# A helical minibinder on a DOMON-like domain

The starting design is a 69-residue minibinder that lays its second and third helices against strands and loops of a DOMON-like domain-containing protein from Stakelama. Every structure here is a prediction, and every verdict on binding is computed from those structures, not measured.

Target: MQLALSCHPDTPQSALSGITVTISPRRGACLSLSFRARGEVDAICWPGTEPRGEGPWTRADELWRHSCFEAFIARADAPGYREINLAMSDKWAGYRFSGYRADTARADDVALLAGKWRRLPERAELHALIELPPEYRRSDLMVGLSAVIEAKDGAKSYWALRHPAGSPDFHHADCFAARIAAPEAA

Starting binder: MVTEEEIEKELKEKEKERKRLSEKLKKGNISDEELKELKKVLPDIIFEIDPDSPEDQELFDIFIEILKR

A model of the two together, with the target as the first chain:
Amino acid sequence: MQLALSCHPDTPQSALSGITVTISPRRGACLSLSFRARGEVDAICWPGTEPRGEGPWTRADELWRHSCFEAFIARADAPGYREINLAMSDKWAGYRFSGYRADTARADDVALLAGKWRRLPERAELHALIELPPEYRRSDLMVGLSAVIEAKDGAKSYWALRHPAGSPDFHHADCFAARIAAPEAA
Amino acid sequence: MVTEEEIEKELKEKEKERKRLSEKLKKGNISDEELKELKKVLPDIIFEIDPDSPEDQELFDIFIEILKR
Repeated sequence: MQLALSCHPDTPQSALSGITVTISPRRGACLSLSFRARGEVDAICWPGTEPRGEGPWTRADELWRHSCFEAFIARADAPGYREINLAMSDKWAGYRFSGYRADTARADDVALLAGKWRRLPERAELHALIELPPEYRRSDLMVGLSAVIEAKDGAKSYWALRHPAGSPDFHHADCFAARIAAPEAA
Repeated sequence: MVTEEEIEKELKEKEKERKRLSEKLKKGNISDEELKELKKVLPDIIFEIDPDSPEDQELFDIFIEILKR
């Protein structure tokens, strides 16, 4: 399925015409995502200088301080969620929460199995294959997709599938606007 | 500087090697050395697979299992 992110109305920007995310058919506890930002790509501060990257990927914290893409994954039938952050610097992060911003910790039960990204004059693309905890295999998933975009003029814009009322807040349940059905039994 | 013809030739060569390795992998006829080389190129391959193709979905599952090793 292909989904569009909305720029939060309190964080206007003019560099990008849009951000879309493709979710490939789900395979067990694996989720494949493709983020595509279109527009004036050179007007964005990206966390690295290379025009492309294919790894090796390493974990880093605080990727949201600069331009990054994010996925939030919850089971529809259980509390808690995982947050995955992906940056165009071959850096990623995984966190687990027991509820809204609660009991934050590194998630040792998620992995970035593969990733690559590239920047073109009018398009930036990031692809990720994420392994989720084994218990996610059998549940419908509620997914939030988002991006933090830092422009070279210093403006930050916050993009999500859906925004709650008030300030940008990607952890809010309203943001988990995509439902991914559990795979059929093998 | 590469030309469009060189890019197209490289893509066709990569597609041939991808198909050759996938057929060997499906048949279980791949050496340890070939498996190691496949792991190096899997990030380039796995995002090119058609998720709506039944053949490609089976190959996708195989590639996931390799990446987990």

Binder helix 2 sets F47 on the target's strands, with D44 and E48 nearby. Helix 3 runs from the target's R27 to its E131. Each variant is compared with the parent sequence, the best design up to that point.

## Helices 2 and 3

The binder's D44 lies near the target's like-charged E54, while its F47 rests on target A114, G115, K116, H127, A128 and L129. Do D44→A and F47→M together strengthen or weaken the complex? They are predicted to weaken it, and no reliable binding mode emerges. Flexible methionine may cover this patch poorly, though the two swaps cannot be separated.

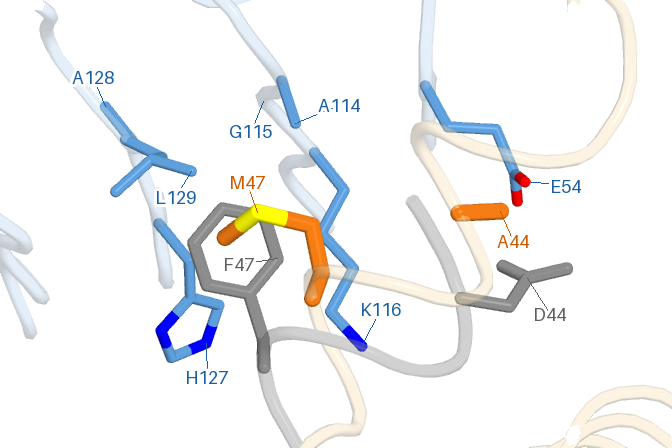
F47→M and D44→A by target E54, A114–K116 and H127–L129, with old side chains gray, new ones orange and target residues blue. Each close-up shows one of several predicted models, with close polar atoms joined by dashes; only those that persist from model to model count as bonds in the text.

Would you expect D44→E, beside target E54, and I64→G, which removes a side chain touching target C30, to loosen the binder's hold? Yes, the modelled hold loosens, and the binder's placement becomes uncertain. Glutamate keeps the negative charge, while glycine gives up packing and tends to destabilize helices. Either could contribute.

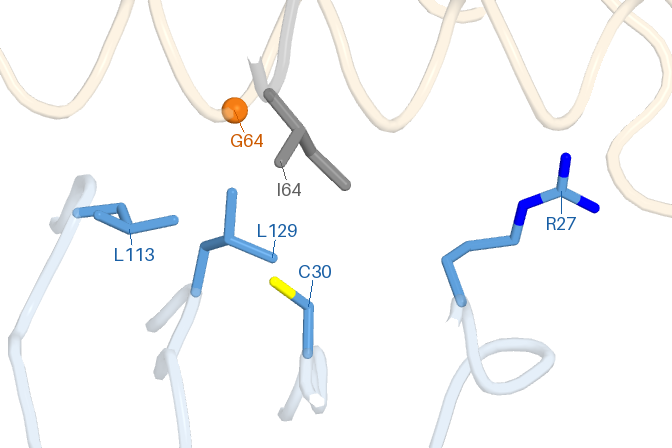
I64→G, overlaid on the parent's pose, with target R27, C30, L113 and L129.

Next to F47 and its strand patch, the binder's E48 forms a salt bridge with target K116. Will F47→Y with E48→D let the binder engage more strongly? No, less strongly in the prediction, with no dependable pose. The added hydroxyl may be hard to bury, or the shorter acid may fall short of the lysine.

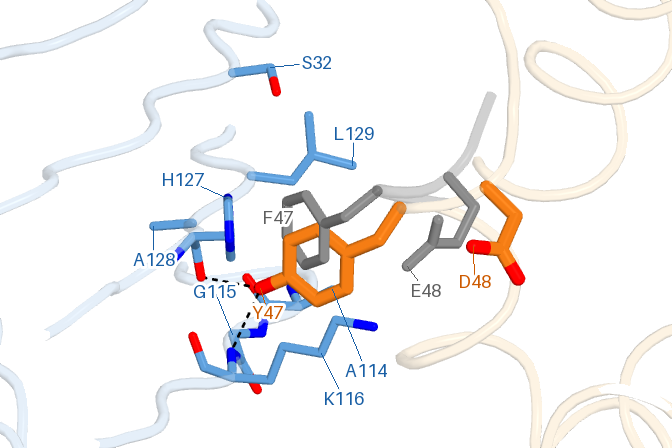
F47→Y and E48→D with target S32, A114–K116 and H127–L129.

On binder helix 3, D61 pairs with target R27, and K68 touches target L113 and pairs with E131. Does the variant with D61→V and K68→M hold on more tightly? Seemingly not; its computed grip loosens and its position is unresolved. Losing two salt bridges at once is a plausible cause.

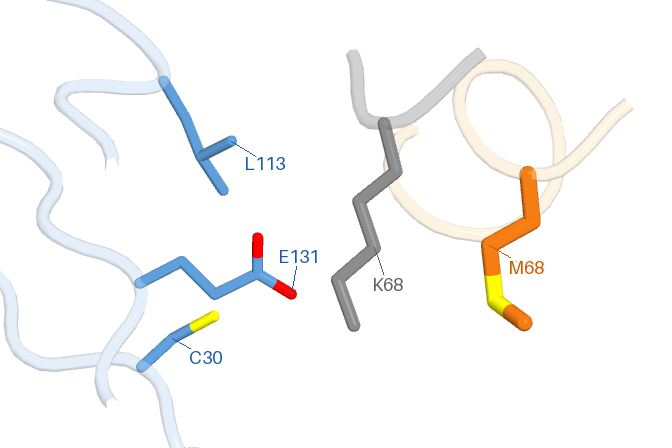
K68→M, overlaid on the parent's pose, with target C30, L113 and E131.

Does F47→I alone, on the patch around target G115, strengthen or weaken the complex? It is expected to weaken it, again without a trustworthy pose. Isoleucine is hydrophobic too, so shape probably matters: a flat ring can lie across small residues and backbone as a branched side chain cannot.

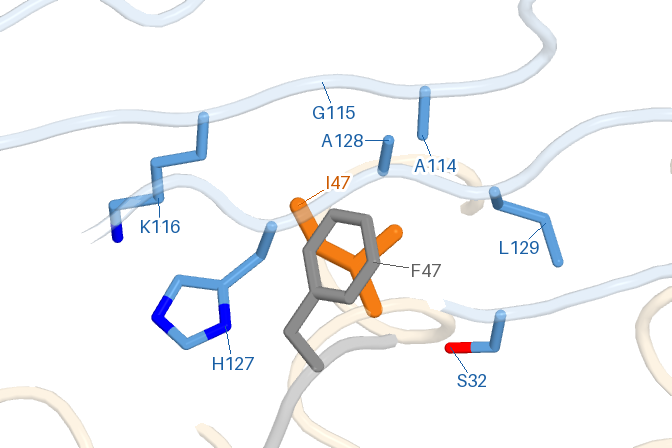
F47→I with target S32, A114–K116 and H127–L129.

Would you expect D44→K, facing target E54, to loosen the hold? No, it tightens the predicted hold. K44 lies against E54 and makes a backbone hydrogen bond to target K116. The binder's P51 gains a backbone hydrogen bond to target R27, while its I64 leaves target C30. Turning repulsion into attraction is the likely benefit, and K44 enters the parent sequence.

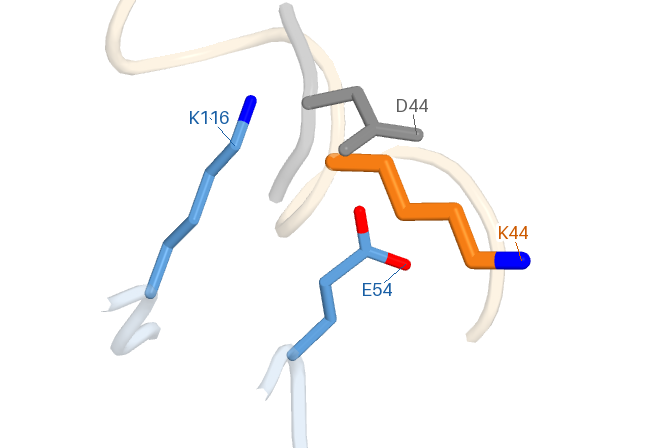
D44→K with target E54 and K116.

## The N-terminus and the central face

The binder's M1 has no consistent contact with the target in this parent. Will M1→G let the binder engage more strongly? No, about as strongly by prediction. Glycine finds no lasting partner either, so M1 stays.

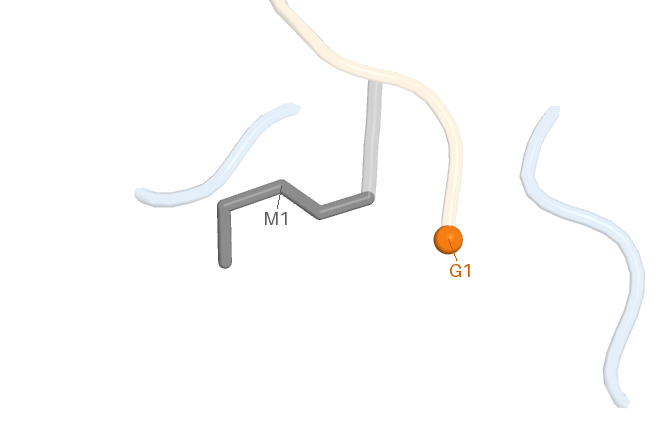
M1→G, with the parent overlaid on the variant's pose and no target residue near enough to show.

Does the E48→V variant, which replaces the acid paired with target K116, hold on more tightly? Seemingly not; its modelled grip loosens greatly, leaving no convincing pose. Valine cannot balance the lysine's charge and suits helices poorly. Together with the earlier aspartate variant, this suggests that both charge and reach may matter.

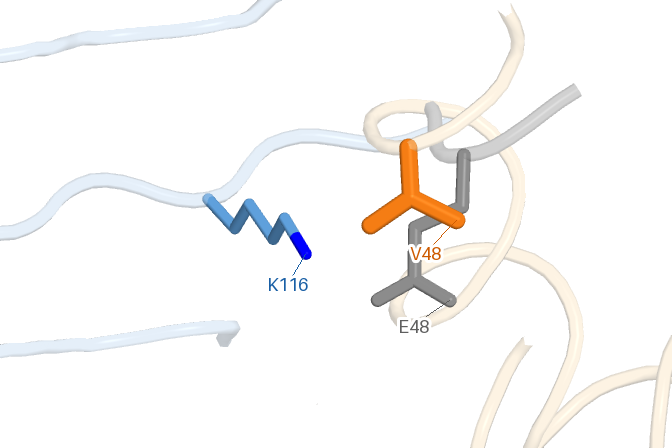
E48→V with target K116.

The binder's P43 sits against target A114. Does P43→D strengthen or weaken the complex? It weakens it sharply in the prediction, and the binder cannot be placed with confidence. Aspartate probably pays a price for putting charge against a small nonpolar residue, and it lacks proline's backbone rigidity.

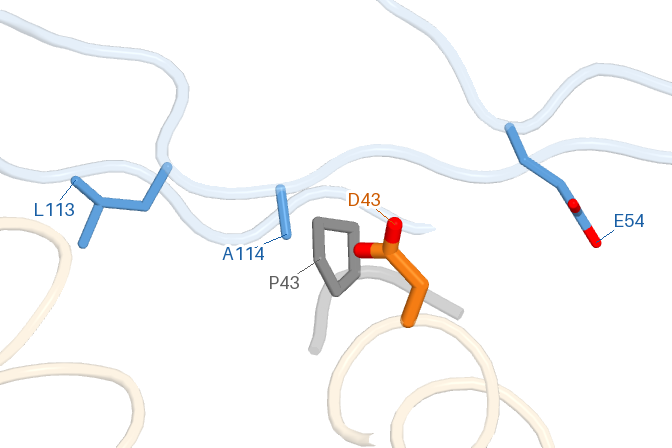
P43→D, overlaid on the parent's pose, with target E54, L113 and A114.

The binder's I64 now touches target R27 and L129. Would you expect I64→W to loosen the hold? Yes, the computed hold loosens a great deal, with no settled pose. Tryptophan may be too bulky here. Since the glycine variant also fared worse, albeit with a second swap, a medium-sized side chain looks most suitable.

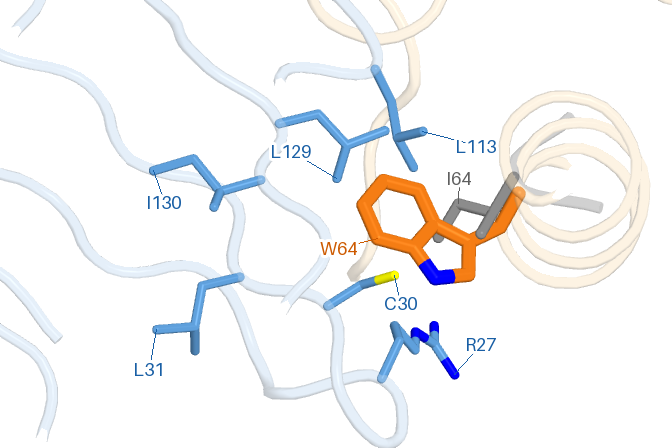
I64→W, overlaid on the parent's pose, with target R27, C30, L31, L113, L129 and I130.

## Helix 1 and the loop after helix 2

Neither R18 in binder helix 1 nor I49 in the loop keeps a contact with the target. Will R18→K with I49→L let the binder engage more strongly? Yes, more strongly, according to the prediction. Both new residues also stay clear of the target. Elsewhere, binder V2 meets target R52, binder P51 loses its hydrogen bond to target R27, and binder D52 leaves target P25. These contacts do not explain the gain, and neither swap can be credited alone. Both join the parent sequence.

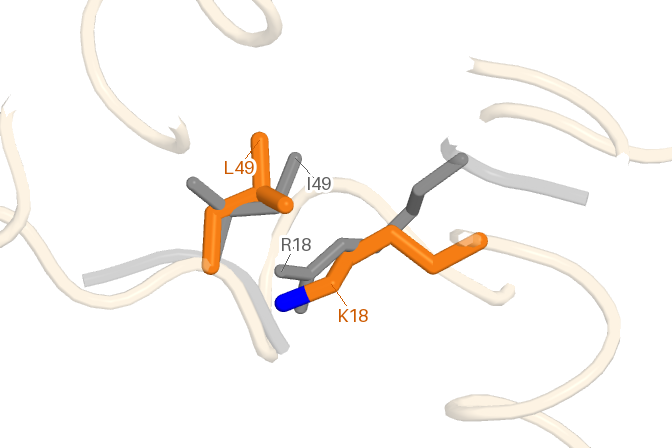
R18→K and I49→L, with no target residue near enough to show.

The binder's K14 lies close to the target's K116 and R118, all positively charged. Does the K14→N variant hold on more tightly? Seemingly yes, and the predicted gain is large. N14 only grazes K116, but that target lysine gains a salt bridge from binder E10 and a backbone hydrogen bond from binder K44. Removing the repulsion probably lets helix 1 settle against this basic patch. N14 is carried forward.

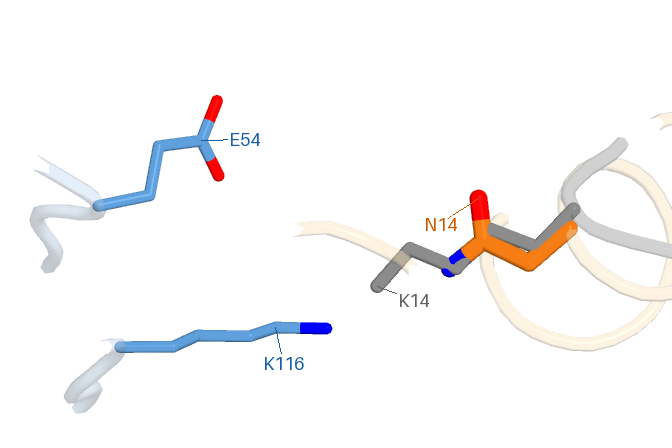
K14→N with target E54 and K116.

Further toward the N-terminus, binder L11 has no regular target partner. Does L11→K strengthen or weaken the complex? It does neither in the model. K11 also stays out of contact, which may be why this charge is tolerated. The parent keeps L11.

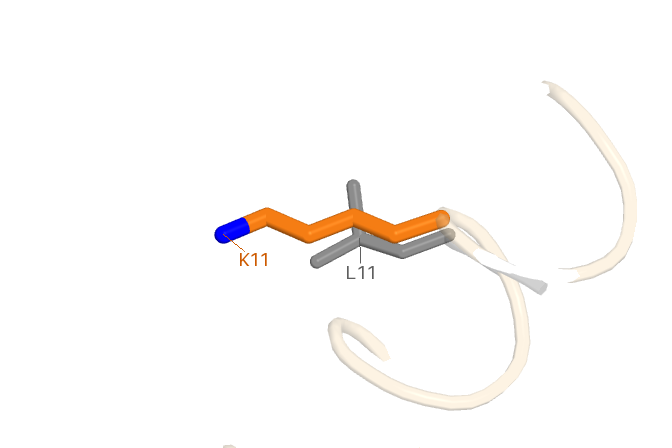
L11→K, with no target residue near enough to show.

## The edges of the interface

The binder's F60 leans on target R27. Would you expect F60→S to loosen the hold? No, the predicted hold is essentially unchanged. S60 just brushes R27 and binder D61 stops packing against it, but binder Q57 gains a backbone hydrogen bond to it, perhaps in compensation. F60 remains in the parent.

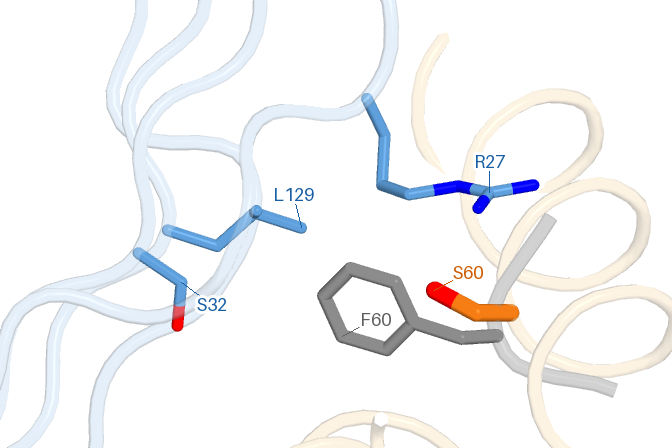
F60→S with target R27, S32 and L129.

Binder I46 lightly touches target A114 and L129, and binder Q57 skims target R27. Will I46→V with Q57→Y let the binder engage more strongly? No, the computed strength is about the same. V46 is as marginal as before. Y57 lies against R27 and makes a backbone hydrogen bond to it, while binder D61 loses its packing there. One contact seems to replace another, and neither swap is kept.

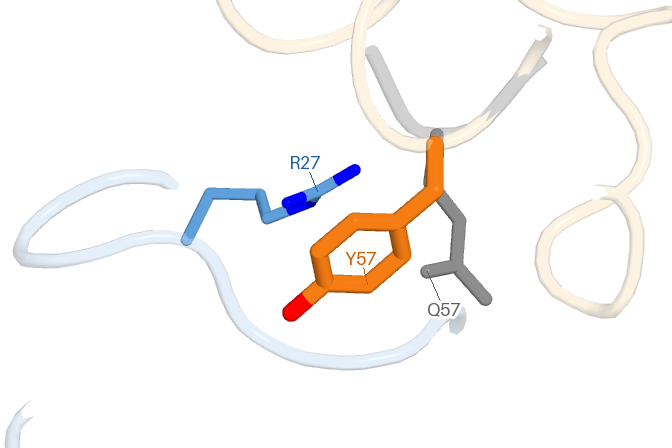
Q57→Y with target R27.

By now the binder's M1 nestles among target V41, D42, R119, L120 and P121. Does the M1→Y variant hold on more tightly? Seemingly not; its modelled grip loosens. Y1 keeps those neighbors and adds a hydrogen bond to the backbone of target D42, and binder I7 reaches target L120. The contacts do not account for the loss, so M1 stays with the reason unresolved.

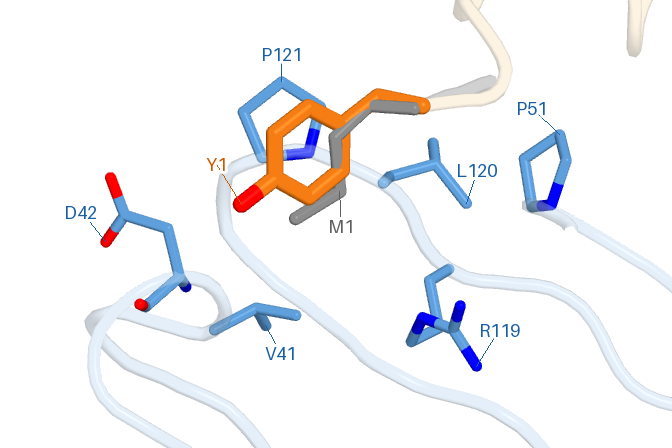
M1→Y with target V41, D42, P51 and R119–P121.

## The whole interface

The best design carries K14→N, R18→K, D44→K and I49→L. It is predicted to bind far better than the starting design, with a confidently modelled interface.

Final binder: MVTEEEIEKELKENEKEKKRLSEKLKKGNISDEELKELKKVLPKIIFELDPDSPEDQELFDIFIEILKR

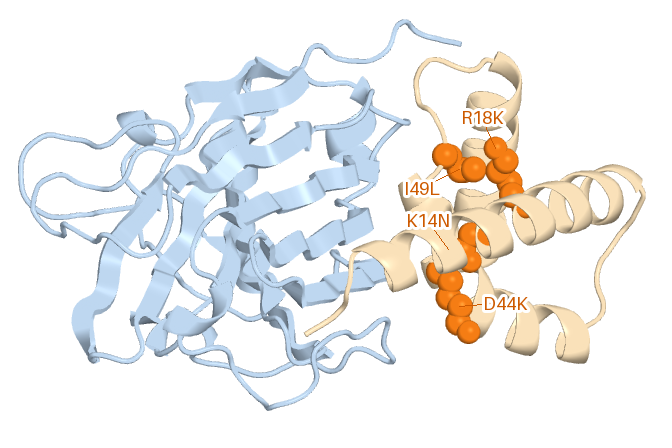
The final complex, with the target pale blue, the binder pale orange and the changed side chains as orange spheres.

The predictions favor a flat phenylalanine at binder position 47, covering target A114–K116 and H127–L129. Around it they favor proline at 43 against target A114, and a medium-sized hydrophobic residue at 64 by target R27 and C30.

They also favor matched charges. Binder K44 forms a salt bridge with target E54, E48 with target K116, and E10 with target R52 and K116, while neutral N14 avoids repelling that basic patch. The bridges from binder D61 to target R27 and binder K68 to target E131 appear worth keeping, though they are tested only together. At the N-terminus, binder M1, V2, E4 and I7 extend the interface over target R118–R123. Binder positions 11, 46, 57 and 60 tolerate the swaps tried.

The things to avoid, on these predictions, are like charges at binder positions 14 and 44, aspartate at 43, loss of the ring at 47 or the acid at 48, and large aromatic side chains at 1 and 64.